# Tuning a nanobody interface, side chain by side chain

The target was a pyridoxamine 5'-phosphate oxidase putative domain-containing protein from a Sphingobacteriaceae bacterium.

Target sequence: MEPAITDFINDNKIATVCFITKEGKPYCINCFYLLDEENHVLMFKSSSGASHDEMVLPNANIAGTILPDSIDILKIKGIQFSGKILSKEDVDKFKLSSQYTKKYPFSLAMPGYIWGVLLERIKYTNNTLGFGNKTIWNLSDEKK

Starting nanobody, numbered sequentially along the chain: EVQLVESGGGLVQAGGSLRLSCVASGINIEDDIMAWYRQPPGNERDWVATILEENTYYADSVKGRFTVSRDNAKNTLYLQMNSLEPEDTATYYCWDVDENIWGQGTLVTVSS

Every structure and binding outcome here was computed, not measured.

## CDR2 and its neighbors around target Pro105

The first step, Thr50Asn/Leu52Ile in the nanobody's CDR2, improved predicted binding. Asn50 kept threonine's contact with target Leu108 and added a hydrogen bond to the backbone of target Pro105. Where Leu52 had rested against target Lys102, Ile52 also reached Thr101 and Pro105. Either the longer polar side chain or the differently branched nonpolar one could have supplied the gain, and this design became the incumbent.

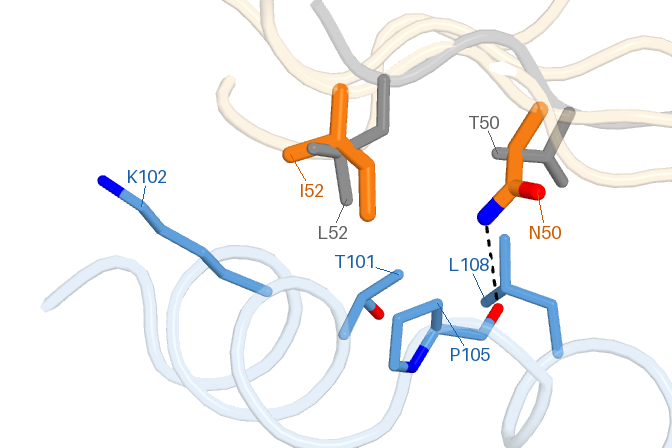
Thr50Asn/Leu52Ile beside target Thr101, Lys102, Pro105 and Leu108, with old side chains gray, new ones orange and target residues blue. Dashes in these pictures mark polar contacts in a single prediction; a bond that most other predictions lack is treated as absent in the text.

Asn50Val/Tyr57Ile sharply reduced predicted binding and left no reliable model of the complex. Valine's side chain could not supply Asn50's hydrogen bond, and isoleucine removed a CDR2 ring that had lain against target Pro105 and Phe106. Both losses may have mattered.

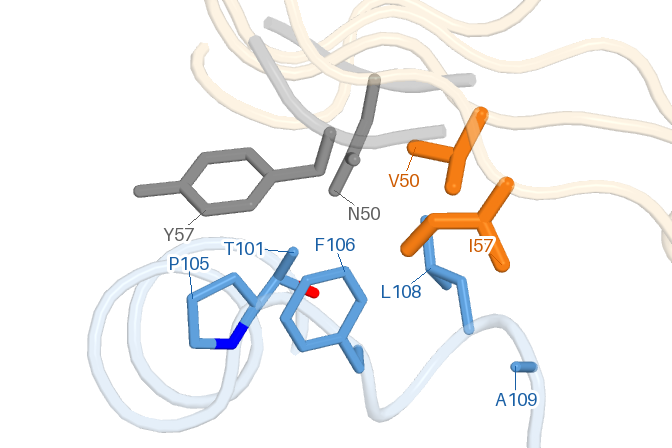
Asn50Val/Tyr57Ile near target Pro105, Phe106 and Leu108.

Ile33Leu/Tyr57Ile was predicted to be very harmful. In CDR1, Ile33 had touched target Ser98, Thr101 and Lys102, whereas Leu33 exchanged Lys102 for Ser97 and Leu108. Ile57 still met target Pro105 and Phe106, but the binder's Asn50 lost its hydrogen bond and its Trp47 lost contact with Phe106, suggesting a wider disturbance of the fit.

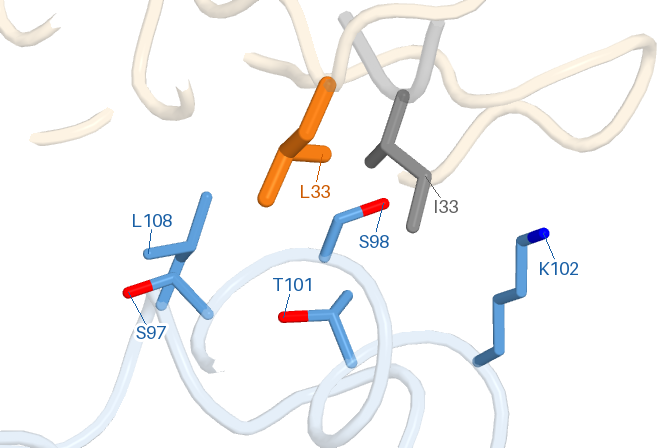
Ile33Leu among target Ser97, Ser98, Thr101, Lys102 and Leu108.

With Tyr57Trp/Asn100Asp, predicted binding fell steeply. Trp57 retained tyrosine's partners, target Pro105 and Phe106. In CDR3, however, Asn100's hydrogen bond to target Asp92 gave way to a close approach of two negative charges. Repulsion was a plausible cause, although the larger ring could also have contributed.

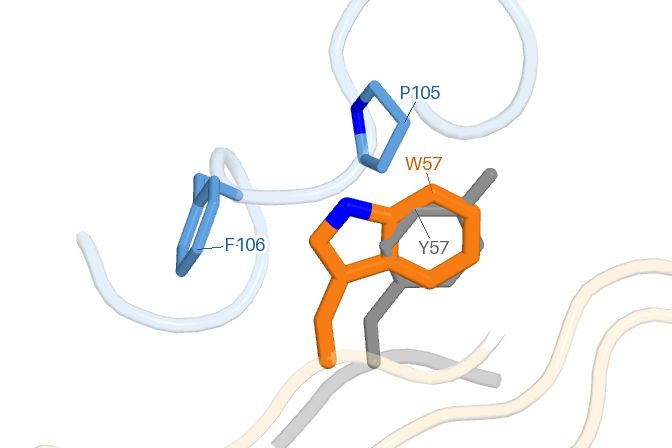
Tyr57Trp against target Pro105 and Phe106.

Asn50Leu/Tyr57Leu greatly reduced predicted binding, and the nanobody could not be placed with confidence. Leucine resembles asparagine in size but has no amide to offer the backbone of target Pro105. The aromatic face at binder position 57 was gone too, so hydrophobicity alone seemed insufficient for this patch.

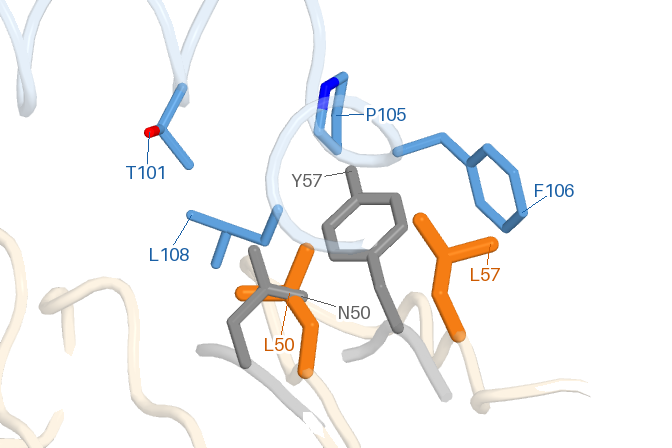
Asn50Leu/Tyr57Leu beside target Pro105, Phe106 and Leu108.

## The loops along target Asp92 to Lys102

Ile52Arg/Asn100Leu came out as very harmful in the prediction, with no dependable binding orientation. Arginine brought a positive charge to a site that had nestled against target Lys102, while leucine removed the hydrogen-bonding partner of target Asp92. Each looked like a chemical mismatch.

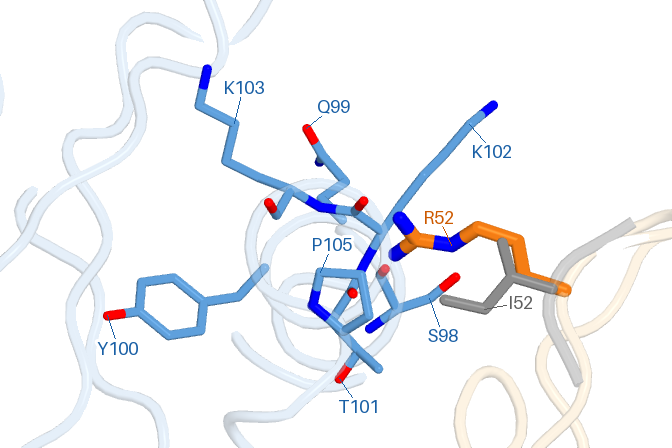
Ile52Arg laid onto the incumbent's pose, near target Thr101, Lys102 and Pro105.

After Ile33Met/Asp98Gly, predicted binding was much reduced and the complex became uncertain. The binder's Asp98 had hydrogen-bonded to target Ser98 and, through its backbone, to target Lys95. Glycine removed that side chain and may have loosened CDR3, while methionine put a longer, flexible chain where Ile33 had fitted against the target helix.

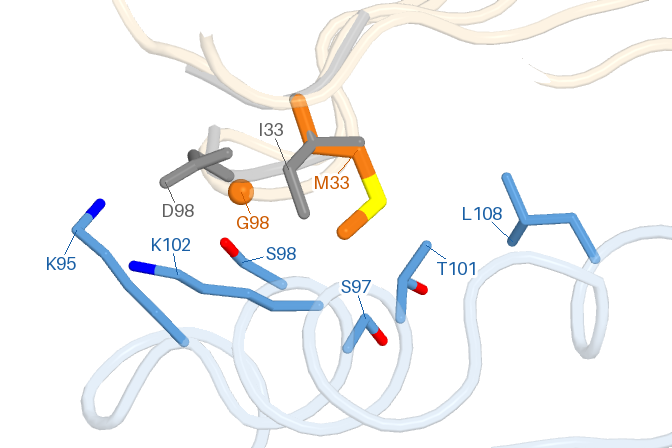
Ile33Met/Asp98Gly overlaid on the incumbent's pose, with target Lys95, Ser98, Thr101 and Lys102.

Asp98Asn/Glu99Asp was predicted to be harmless, leaving binding about unchanged. Asn98 lost the hydrogen bond to target Ser98 but still touched it and kept its backbone bond to target Lys95. Asp99 preserved glutamate's salt bridge to that lysine. These conservative mutations apparently retained enough of the chemistry, but without a gain they were not carried forward.

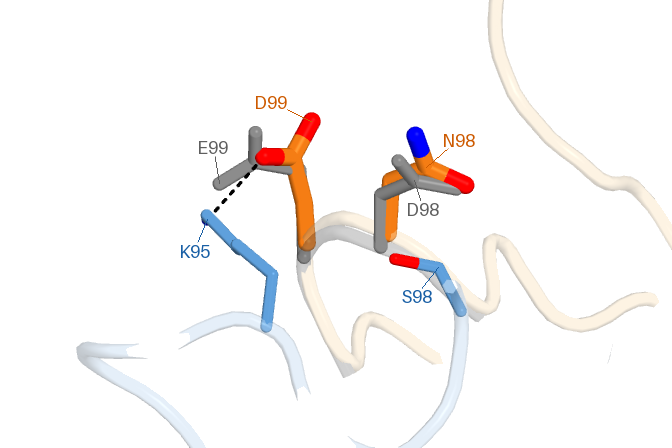
Asp98Asn/Glu99Asp next to target Lys95 and Ser98.

Asp98Ser/Asn100Phe brought a large drop in predicted binding and no trustworthy placement. Serine may have been too short to reproduce aspartate's contacts with target Ser98, and phenylalanine offered target Asp92 a bulky ring in place of a hydrogen bond donor.

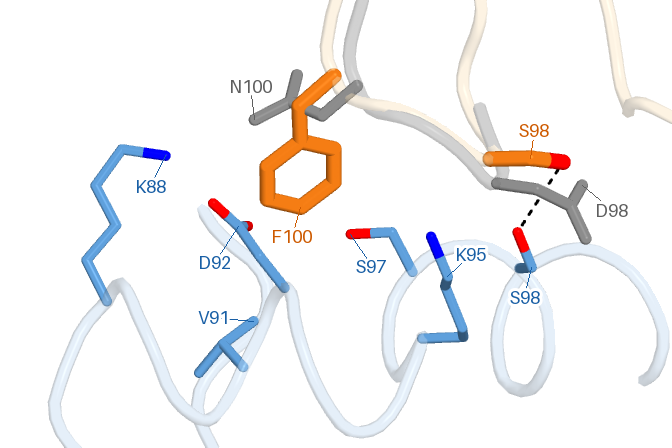
Asp98Ser/Asn100Phe near target Asp92, Lys95 and Ser98.

The pair Ala35Ser/Ile52Leu was predicted to be strongly harmful, leaving the orientation unresolved. Ala35 in CDR1 had only grazed target Leu108. Restoring Leu52 may have sacrificed isoleucine's contacts with target Thr101 and Pro105, but the starting design had formed an interface with leucine there, so the contacts did not fully explain the loss.

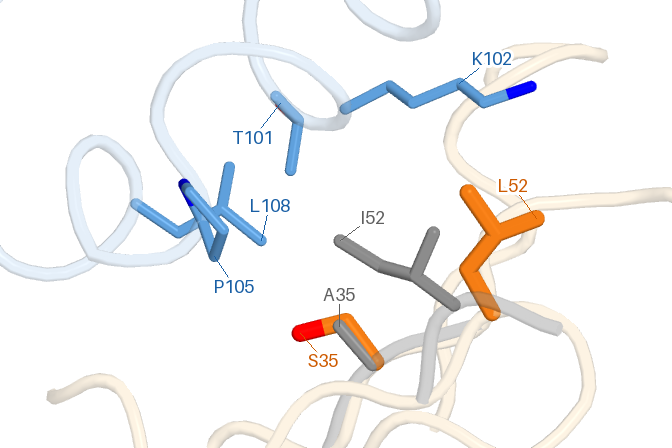
Ala35Ser/Ile52Leu superimposed on the incumbent's pose, beside target Thr101, Lys102, Pro105 and Leu108.

Ile33Arg/Tyr57Gly severely reduced predicted binding, and no convincing complex emerged. Arginine introduced length and positive charge near target Lys102, while glycine removed the side chain covering target Pro105 and Phe106. Crowding, repulsion and lost packing were all possible causes.

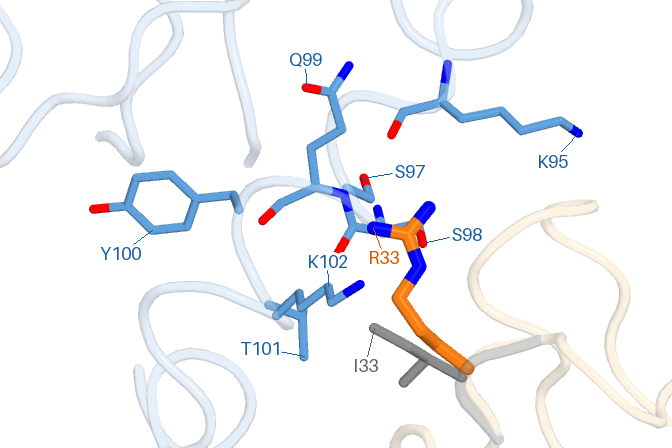
Ile33Arg laid onto the incumbent's pose, among target Ser98, Thr101 and Lys102.

For Ile33Asn/Glu53Gln, predicted binding was far weaker and the placement unreliable. Both positions had engaged target Lys102: Ile33 through packing, and Glu53 of CDR2 through a salt bridge. Lysine has a nonpolar stem and a charged tip, and neutral amides probably suited each less well.

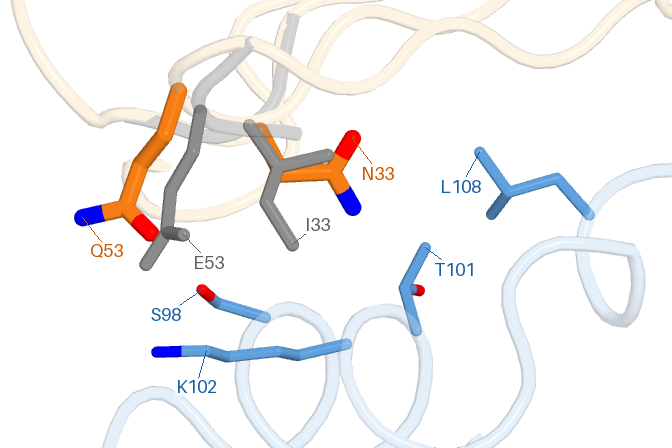
Ile33Asn/Glu53Gln overlaid on the incumbent's pose, near target Ser98, Thr101 and Lys102.

Ile33Val/Asn100Lys was predicted to be helpful and became the new incumbent. Valine, branched at the beta carbon like isoleucine, kept the contacts with target Ser98, Thr101 and Lys102. Lys100 replaced the hydrogen bond to target Asp92 with a salt bridge and also bonded to target Ser97. The gain, which belonged to the pair, came even though binder Glu99 lost its salt bridge to target Lys95 and binder Trp95 lost contact with target Leu108.

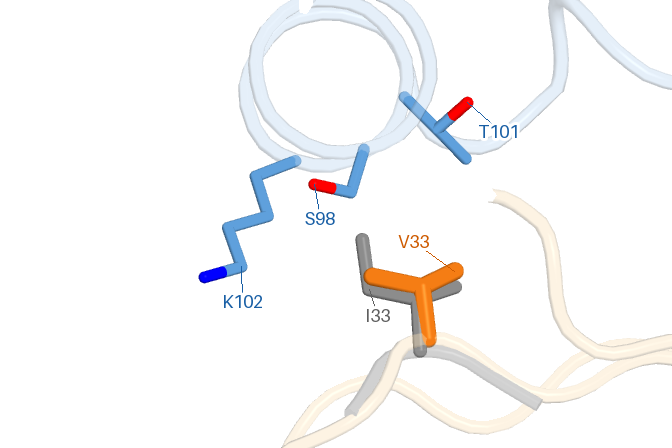
Ile33Val against target Ser98, Thr101 and Lys102.

On that background, Ile52Leu/Tyr57Trp cut predicted binding heavily and gave no reliable structure for the complex. Both mutations preserved chemical class but altered shape around target Pro105, which Ile52 and Tyr57 had each touched. This patch seemed sensitive to branching, ring size or both.

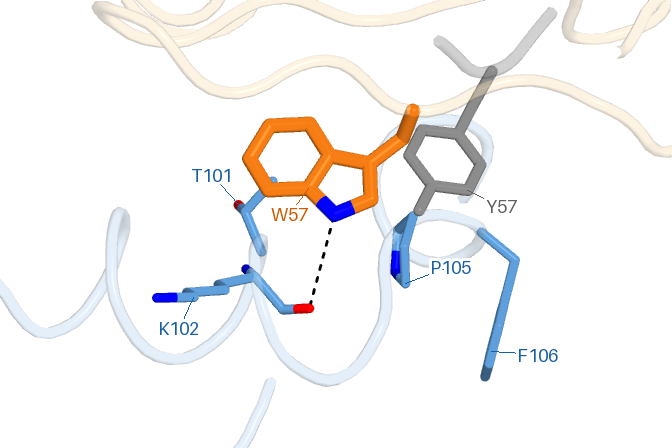
Tyr57Trp with target Thr101, Lys102, Pro105 and Phe106.

Glu30Lys/Lys100Asn improved predicted binding and took over as the incumbent, with Val33 retained. Back as asparagine, position 100 traded its salt bridge with target Asp92 for a hydrogen bond and close packing, and binder Glu99 regained its bridge to target Lys95. Position 30 in CDR1 made no consistent target contact as either residue. The restored bridge or a longer-range charge effect might have helped, but the contacts did not settle the cause.

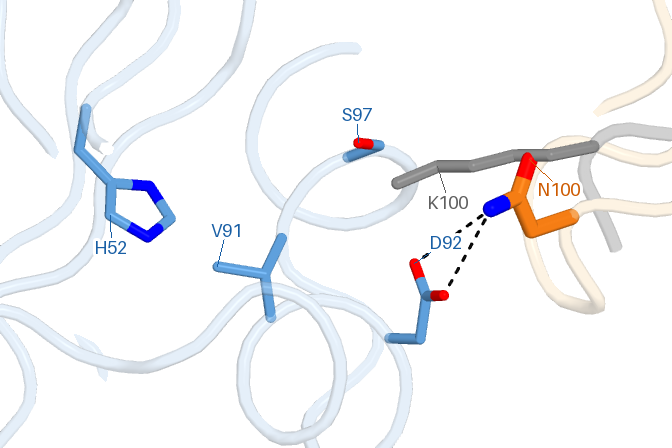
Lys100Asn near target Val91, Asp92 and Ser97.

## Around target Thr101, Lys95 and Leu108

With Asn50Tyr/Ile52Pro, predicted binding was greatly reduced. Tyr50 exchanged the bond to target Pro105 for hydrogen bonds to target Thr101 and Lys102. Pro52, however, only brushed Lys102, giving up isoleucine's broad contact, and binder Tyr57 parted from target Phe106. The new hydrogen bonds apparently could not offset the poorer fit.

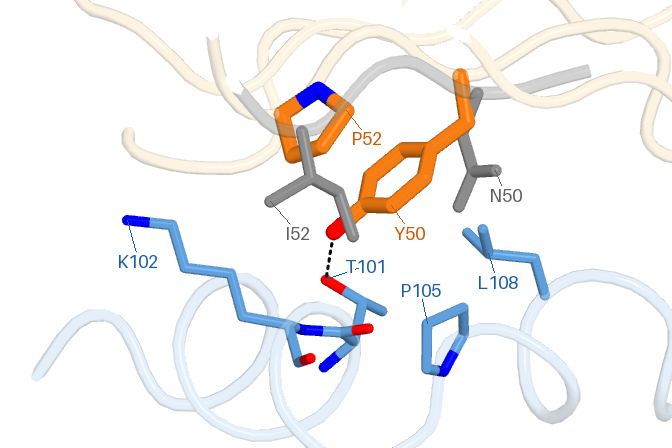
Asn50Tyr/Ile52Pro beside target Thr101, Lys102, Pro105 and Leu108.

Glu99Tyr/Asn100Arg was predicted to be harmful. Arg100 formed a salt bridge with target Asp92, but Tyr99 lost the one with target Lys95 and found no lasting partner. Because a similar trade had accompanied an improvement with Ile33Val/Asn100Lys, the missing bridge was at most a partial explanation.

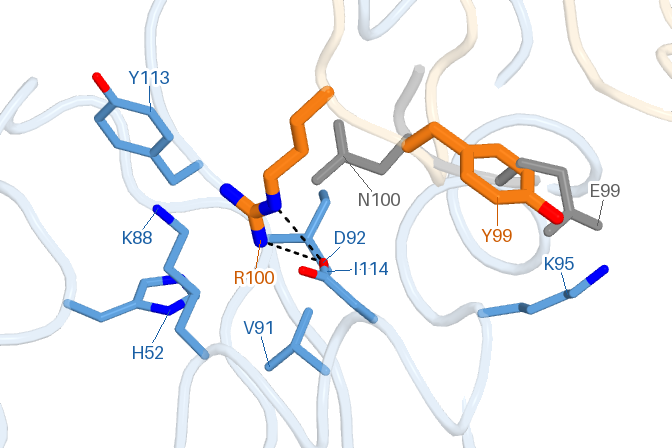
Glu99Tyr/Asn100Arg near target Val91, Asp92 and Lys95.

Val33Ser/Ala35Ile sharply reduced predicted binding, leaving the binding mode in doubt. Serine removed nonpolar surface that had met target Thr101 and Lys102, and isoleucine may have been too bulky where alanine had lightly touched target Leu108.

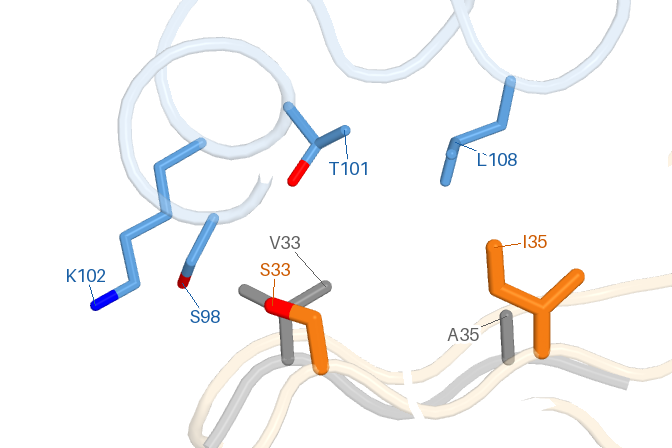
Val33Ser/Ala35Ile with target Ser98, Thr101, Lys102 and Leu108.

## The whole interface

The best design overall came from the Glu30Lys/Lys100Asn step and differed from the start by Glu30Lys/Ile33Val/Thr50Asn/Leu52Ile. Its predicted binding was greatly improved over the starting nanobody's, and its interface was modelled with confidence.

Final sequence: EVQLVESGGGLVQAGGSLRLSCVASGINIKDDVMAWYRQPPGNERDWVANIIEENTYYADSVKGRFTVSRDNAKNTLYLQMNSLEPEDTATYYCWDVDENIWGQGTLVTVSS

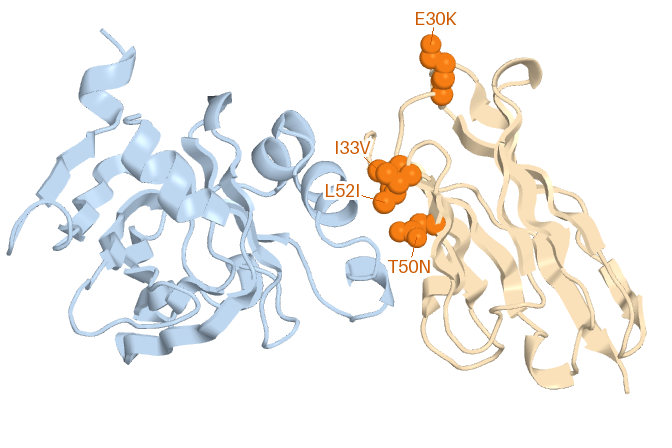
The final complex, with the target pale blue, the binder pale orange and side chains that differ from the start as orange spheres.

The predictions favored closely fitted nonpolar side chains along target Thr101 to Ala109. On the binder, that meant beta-branched valine or isoleucine at 33, isoleucine at 52 and tyrosine at 57, with Asn50 bonding to the backbone of target Pro105 and Glu53 pairing with target Lys102. The binder's Trp47, Trp95 and Val97 added packing but were never varied.

In CDR3, the predictions favored polar partners: aspartate or asparagine at 98 beside target Ser98, an acid at 99 for target Lys95, and a hydrogen bond donor at 100 for target Asp92. Asparagine filled that last role in the best design, though lysine also appeared in an improved one.

The choices to avoid were those that accompanied large predicted losses: an acidic or hydrophobic residue at binder position 100, arginine near target Lys102, polar replacements at 33, and departures from Ala35, Asn50, Ile52 or Tyr57, even seemingly conservative ones. Every step changed two residues, so each of these preferences remained an inference from pairs.